The target is a GNAT family acetyltransferase from Eubacteriales.

Target sequence: MVEFSGLVKINFFKKEKFTGSCGGMCFKVESKDENSVLLATIWPGPYSSDHTPDEKKQYAEFAFSPEGLEEIQEWLEEQYQAQSALWKPVRIG

Starting binder, a minibinder of 65 residues: GSDEDLKSLKKLYKFASKNLKEVQAIKKEAEKNNPEELPSIEDKEKEFKRQKKKAKKMIEEEENS

All structures and all effects on binding described here were computed by prediction models; none was measured in a laboratory.

## Trial 1: E29K

The first mutation, E29K, swapped a negative side chain for a positive one on the binder's helix 1. According to the prediction, the E29K variant bound the target no differently from the running best, which at this point was the starting binder. E29 had no lasting contact with the target, and neither did K29. Elsewhere, binder residues I26 and I41 gained packing against the target's P46 and Y47, while S40 lost its hydrogen bond to the backbone of target S48. A side chain that touches nothing probably has little influence, whatever its charge. The running best was kept.

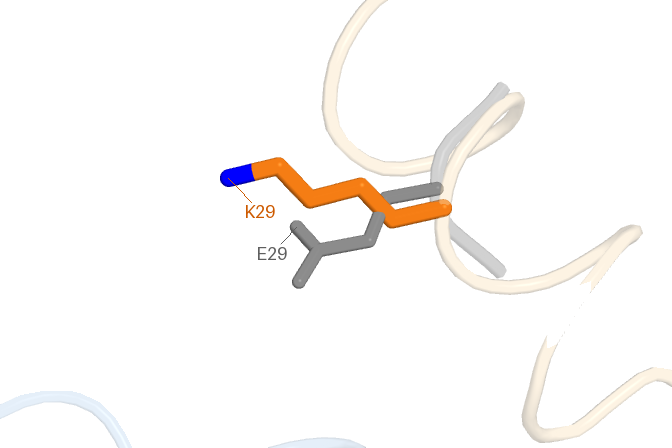
Close-up of E29K, with the old side chain in gray and the new one in orange; target residues would be blue, but none is close enough to be drawn. These views use one predicted model apiece and draw its polar contacts as dashes; only those that persist from model to model count as bonds in the text.

## Trial 2: K11M

K11M replaced a charged lysine on helix 1 with the uncharged, oily methionine. Against the running best, the K11M variant was predicted to lose on affinity. K11 had made only light contact with the target's G6 and L7, and the model could not settle on a position for M11. So slight a contact does not explain the loss by itself. The starting binder remained the running best.

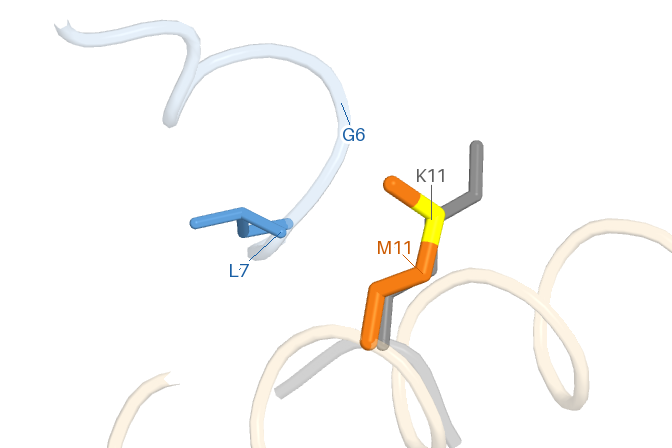
Close-up of K11M beside target residues G6 and L7.

## Trial 3: D5K

D5K reversed the charge near the start of helix 1, from negative to positive. It yielded a binder that, compared to the running best, was predicted to grip the target less firmly. D5 had lightly touched K9 of the target, a positively charged residue. K5 had no reliably predicted position, but a second positive charge in this area would tend to repel K9, which may account for the loss. D5 stayed in place.

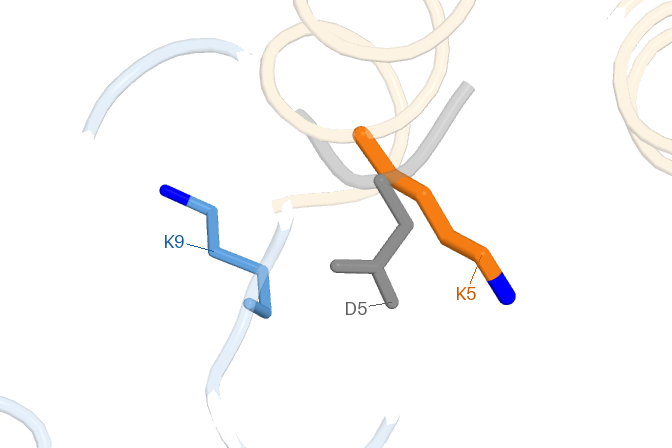
Close-up of D5K beside target residue K9.

## Trial 4: E37R

On helix 2, E37R exchanged a negative side chain for a longer, positive one. According to the prediction, the E37R variant bound the target no differently from the running best. E37 had packed on the target's Y47 and formed a hydrogen bond with it, and R37 did both as well. Preserving those contacts may be why the charge reversal cost so little, even though binder residue K44 lost its hydrogen bond to the backbone of target P46. The mutation was not carried forward.

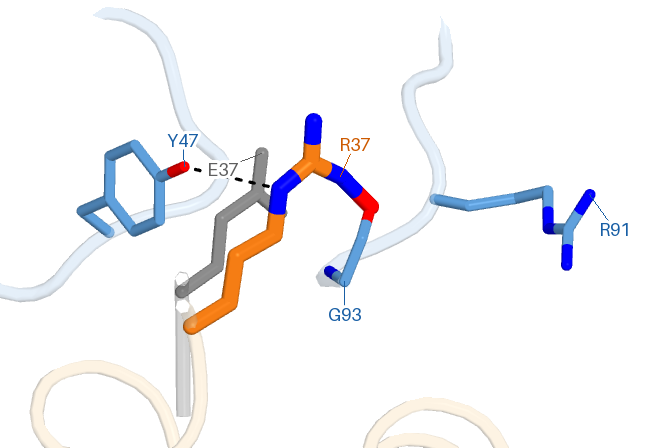
Close-up of E37R with target residues Y47, R91 and G93.

## Trial 5: E47K

E47K was another charge reversal on helix 2. Against the running best, the E47K variant was predicted to lose on affinity. E47 had only brushed the target's T19, and K47 had no dependable modelled position. The listed contacts do not show why the change was harmful, only that this position was less tolerant of a positive charge than its light contact might suggest. E47 was retained.

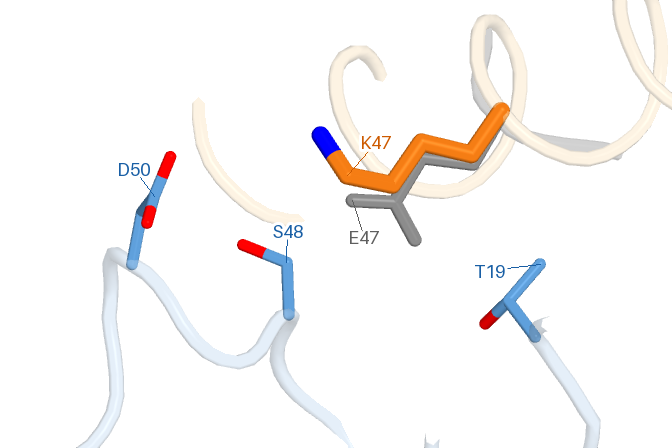
Close-up of E47K with target residues T19, S48 and D50.

## Trial 6: D5S

D5S returned to the start of helix 1, this time with a small, neutral side chain. It yielded a binder that, compared to the running best, was predicted to grip the target just as firmly. The light touch on the target's K9 disappeared. Other contacts shifted too: binder N19 gained a hydrogen bond to the backbone of target S21, while S40 and K44 lost their hydrogen bonds to the backbones of S48 and P46. Serine brings no positive charge near K9, which may be why it was tolerated where lysine was not. The starting binder was still the running best.

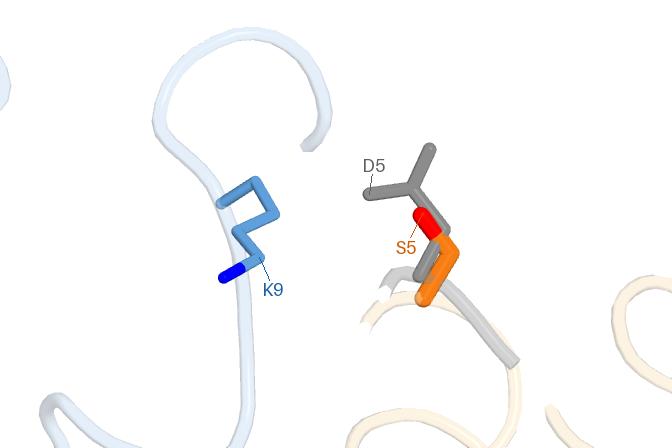
Close-up of D5S beside target residue K9.

## Trial 7: F48A

F48A cut a large aromatic side chain on helix 2 down to a single methyl group. According to the prediction, the F48A variant bound the target worse than the running best. F48 had packed on the target's T19 and G20, whereas A48 had no clearly predicted placement. Alanine is much smaller and offers far less surface for packing, a likely reason for the loss. F48 was kept.

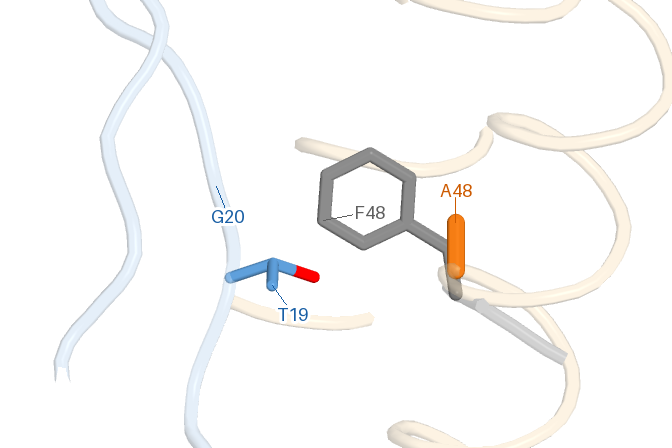
Close-up of F48A with target residues T19 and G20.

## Trial 8: K44R

K44R, on helix 2, kept the positive charge but changed the group carrying it. Against the running best, the K44R variant was predicted to win on affinity by a large margin. K44 had bonded to the backbone of the target's P46 and packed on Y47 and S48. R44 instead formed hydrogen bonds with T19, S21 and the backbone of G20, and packed on C26. Arginine can form more hydrogen bonds than lysine, which may have helped. Binder N19 also gained a bond to the backbone of target S21, so the improvement cannot be pinned on R44's own contacts alone. K44R was carried forward as part of the new running best.

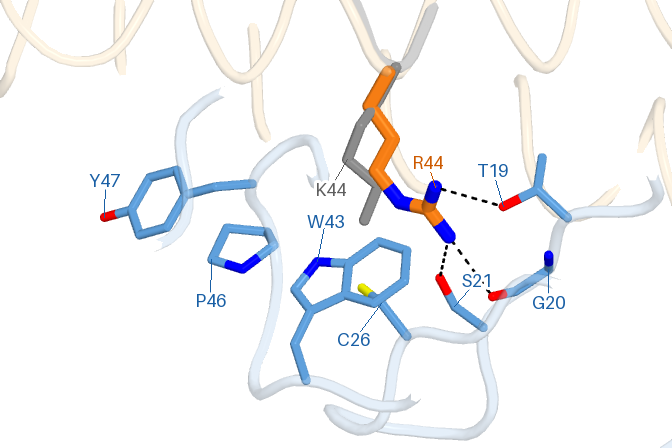
Close-up of K44R with target residues T19, G20, S21, C26, W43, P46 and Y47.

## Trial 9: E37M

E37M put a flexible, uncharged side chain on helix 2, now alongside R44. It yielded a binder that, compared to the running best, was predicted to grip the target less firmly. M37 still packed on the target's Y47 but lost E37's hydrogen bond to it. R44 also lost its hydrogen bonds to T19, S21 and the backbone of G20. With both changes happening at once, the contacts do not reveal which one mattered. E37 remained.

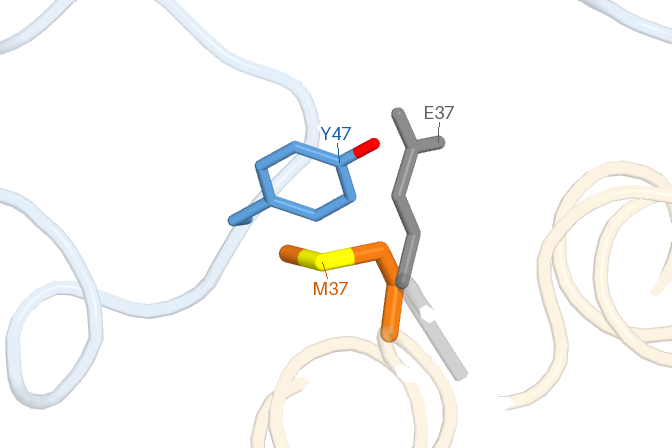
Close-up of E37M beside target residue Y47.

## Trial 10: E47H

E47H placed an aromatic ring where helix 2 had carried a negative charge. According to the prediction, the E47H variant bound the target far worse than the running best. E47 had again only grazed the target's T19, and H47 could not be placed with confidence. A contact that small does not explain so large a loss. E47 was kept.

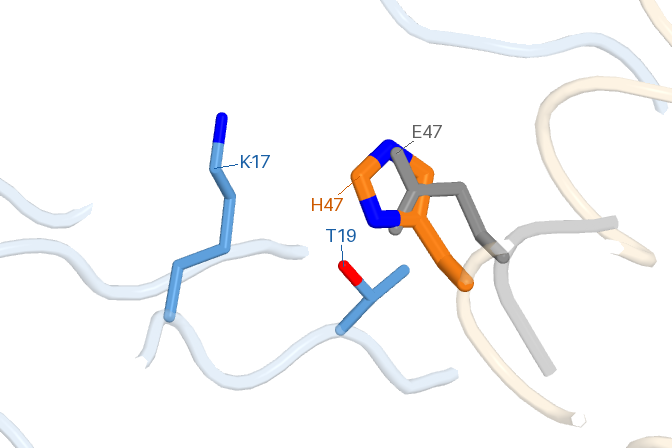
Close-up of E47H with target residues K17 and T19.

## Trial 11: N19L + E37F

This trial paired N19L on helix 1 with E37F on helix 2, making both positions hydrophobic. Against the running best, the N19L + E37F variant was predicted to lose heavily on affinity. N19 had bonded to the backbone of the target's S21; L19 packed on G20 instead, and a leucine side chain cannot form hydrogen bonds. F37 packed on Y47 and I92 but gave up E37's bond to Y47. The loss cannot be divided between the two mutations, and neither was carried forward.

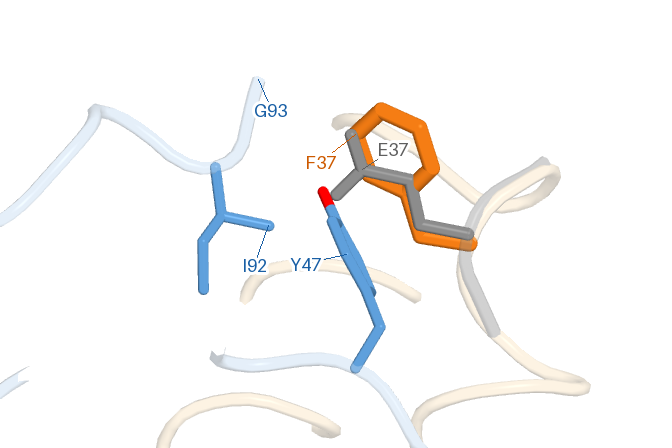
Close-up of E37F with target residues Y47, I92 and G93.

## Trial 12: N19K + N34A

N19K, on helix 1, was combined with N34A in the loop between the helices. The pair yielded a binder that, compared to the running best, was predicted to grip the target more firmly. K19 kept the hydrogen bond to the backbone of the target's S21. N34 had made no lasting contact, while A34 lightly touched I92 and G93. R44 lost its bonds to T19 and S21 but gained packing on Y47. Lysine's ability to preserve the bond at position 19 may have helped, but the trial does not separate the two mutations. Both joined K44R in the new running best.

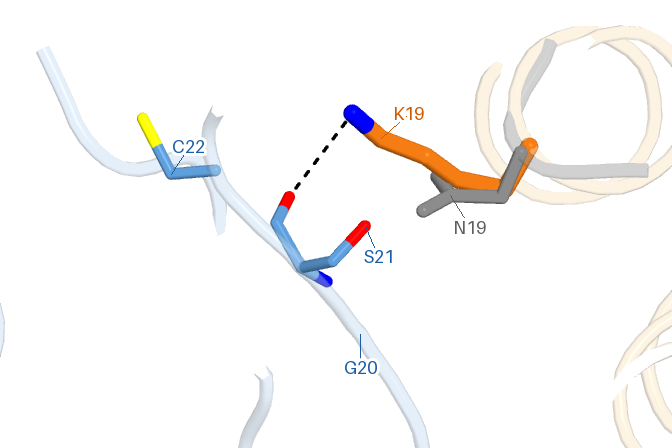
Close-up of N19K with target residues G20, S21 and C22.

## Trial 13: E37I

E37I placed a branched hydrophobic side chain on helix 2. According to the prediction, the E37I variant bound the target better than the running best. I37 kept the packing on the target's Y47 but not E37's hydrogen bond to it. Elsewhere, binder N33 gained packing on I92 and G93, and I41 on P46. Hydrophobicity alone cannot be the explanation, since M37 also packed on Y47 and lost, though in an earlier background. E37I was carried forward with the previous mutations.

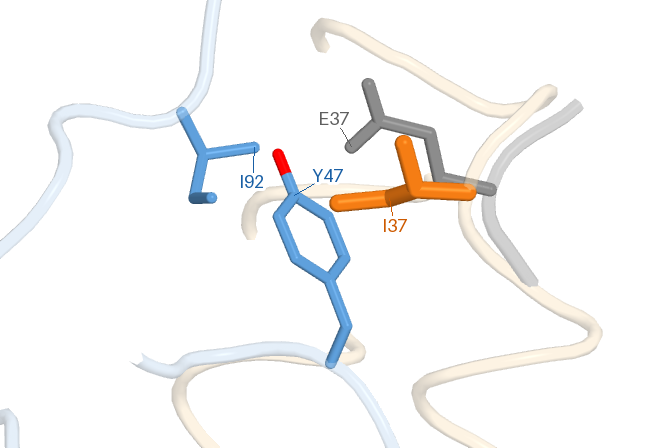
Close-up of E37I with target residues Y47 and I92.

## Trial 14: E47H

E47H was tried again, now in the improved background. Against the running best, the E47H variant was predicted to lose on affinity. H47 brushed the target's T19 much as E47 had, and binder I26 lost its packing on P46. The change at position 47 itself left almost no trace in the contacts, so the cause remains unclear. E47 stayed.

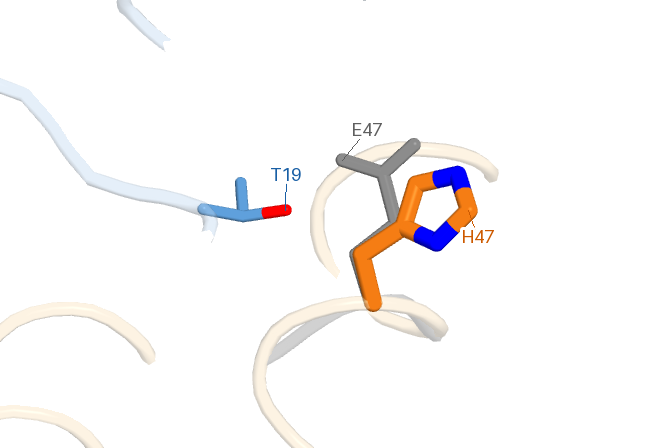
Close-up of E47H beside target residue T19.

## Trial 15: D43S

D43S replaced a negative side chain on helix 2 with a small polar one. It yielded a binder that, compared to the running best, was predicted to grip the target just as firmly. D43 had bonded to the target's S48 and H51 while sitting close to D50, which carries the same charge. S43 bonded to D50 instead. Relief from that repulsion may have offset the lost bonds. The running best was unchanged.

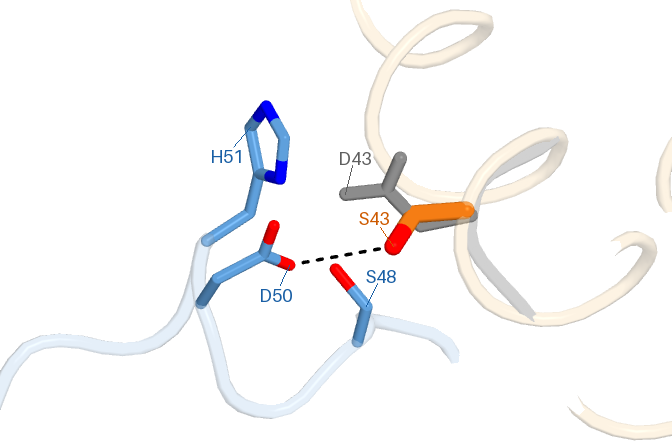
Close-up of D43S with target residues S48, D50 and H51.

## Trial 16: S8A + F15Y

Both mutations were on helix 1: S8A removed a hydroxyl group, and F15Y added one. According to the prediction, the S8A + F15Y variant bound the target no differently from the running best. Y15 kept F15's packing on the target's E3, L7, F18 and G20 and gained a hydrogen bond to the backbone of S21. A8 packed on K9. The added bond brought no visible benefit in this pairing, and neither mutation was carried forward.

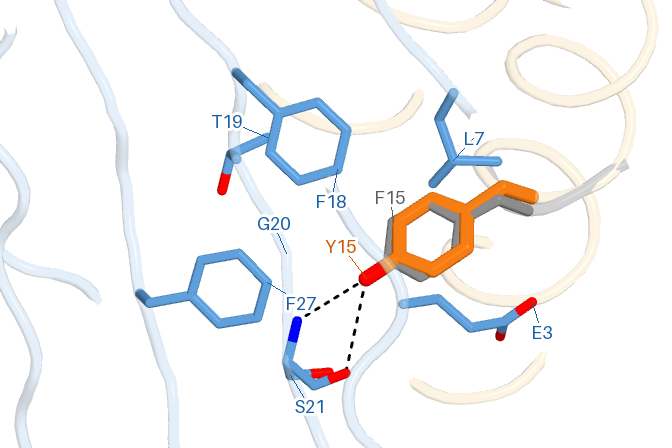
Close-up of F15Y with target residues E3, L7, F18, T19, G20, S21 and F27.

## Trial 17: S8A + F48Y

S8A was next paired with F48Y on helix 2. Against the running best, the S8A + F48Y variant was predicted to tie on affinity. Y48 kept the packing on the target's T19 and G20 and added a hydrogen bond to the backbone of S21, while binder I26 lost its packing on P46. Tyrosine retains the aromatic ring, which probably explains why it was tolerated. The running best stood.

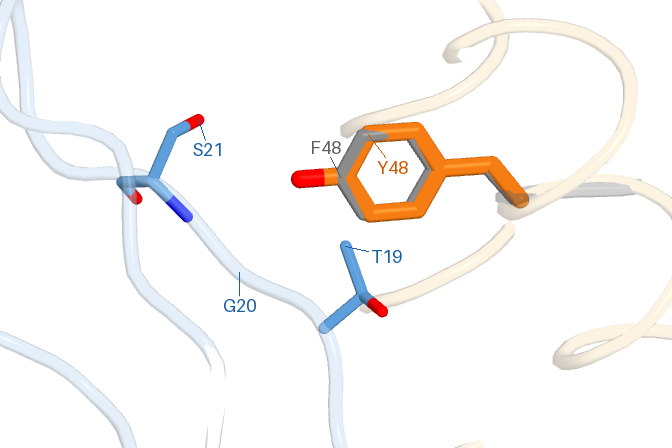
Close-up of F48Y with target residues T19, G20 and S21.

## Trial 18: S8A

Here S8A was tested alone. It yielded a binder that, compared to the running best, was predicted to grip the target just as firmly. A8 made the same light contacts as S8 with the target's G6, L7, V8 and K9, so the hydroxyl group appears dispensable in this background. The mutation was not adopted.

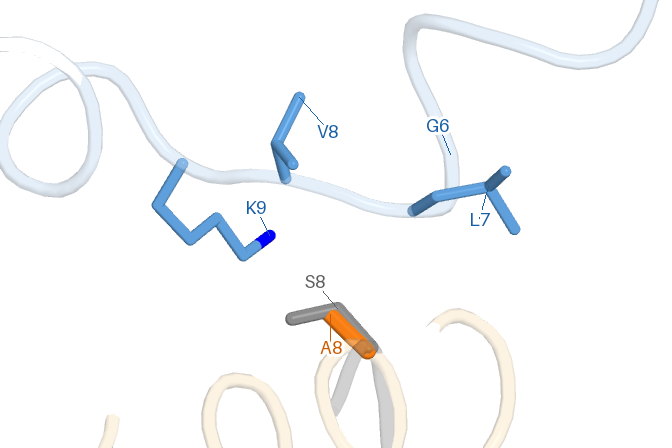
Close-up of S8A with target residues G6, L7, V8 and K9.

## The overall best

The best design was the one from trial 13, carrying N19K, N34A, E37I and K44R. It was predicted to bind far better than the starting binder.

Final binder sequence: GSDEDLKSLKKLYKFASKKLKEVQAIKKEAEKNAPEILPSIEDREKEFKRQKKKAKKMIEEEENS

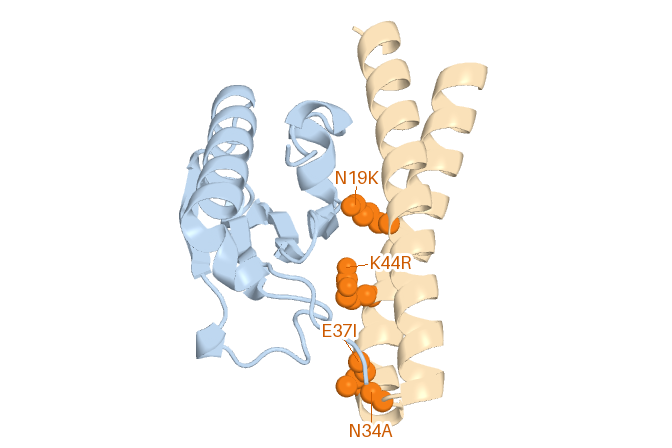
The whole final complex, with the target in pale blue, the binder in pale orange and the side chains that differ from the start as orange spheres.

## What this target wants from a binder

The predictions favor a hydrophobic core on helix 1, where binder L12 and F15 pack among the target's L7, V8, F12 and F18. L12 was never varied, and F15 was tested only as tyrosine, together with S8A. On helix 2, position 48 needs an aromatic ring against T19 and G20: alanine lost, while tyrosine held level alongside S8A.

Arginine is favored at position 44, although its modelled partners shifted between trials. At position 19, a side chain that can bond to the backbone of S21 looks useful, but both lysine and leucine were tested only in pairs. Position 37 packs on Y47 and favors isoleucine in the final background; methionine lost in an earlier one, so a hydrophobic side chain is not enough by itself.

Positive binder residues R50 and K54 form predicted salt bridges with the target's E16, and K18 forms one with E3. These are sensible to keep, though untested.

The predictions advise against lysine at position 5, near the target's K9, and against methionine at position 11. They also favor leaving E47 alone, since lysine and histidine both lost there for reasons the contacts do not show. Positions 8 and 43 tolerated the smaller side chains tried, leaving some freedom for redesign.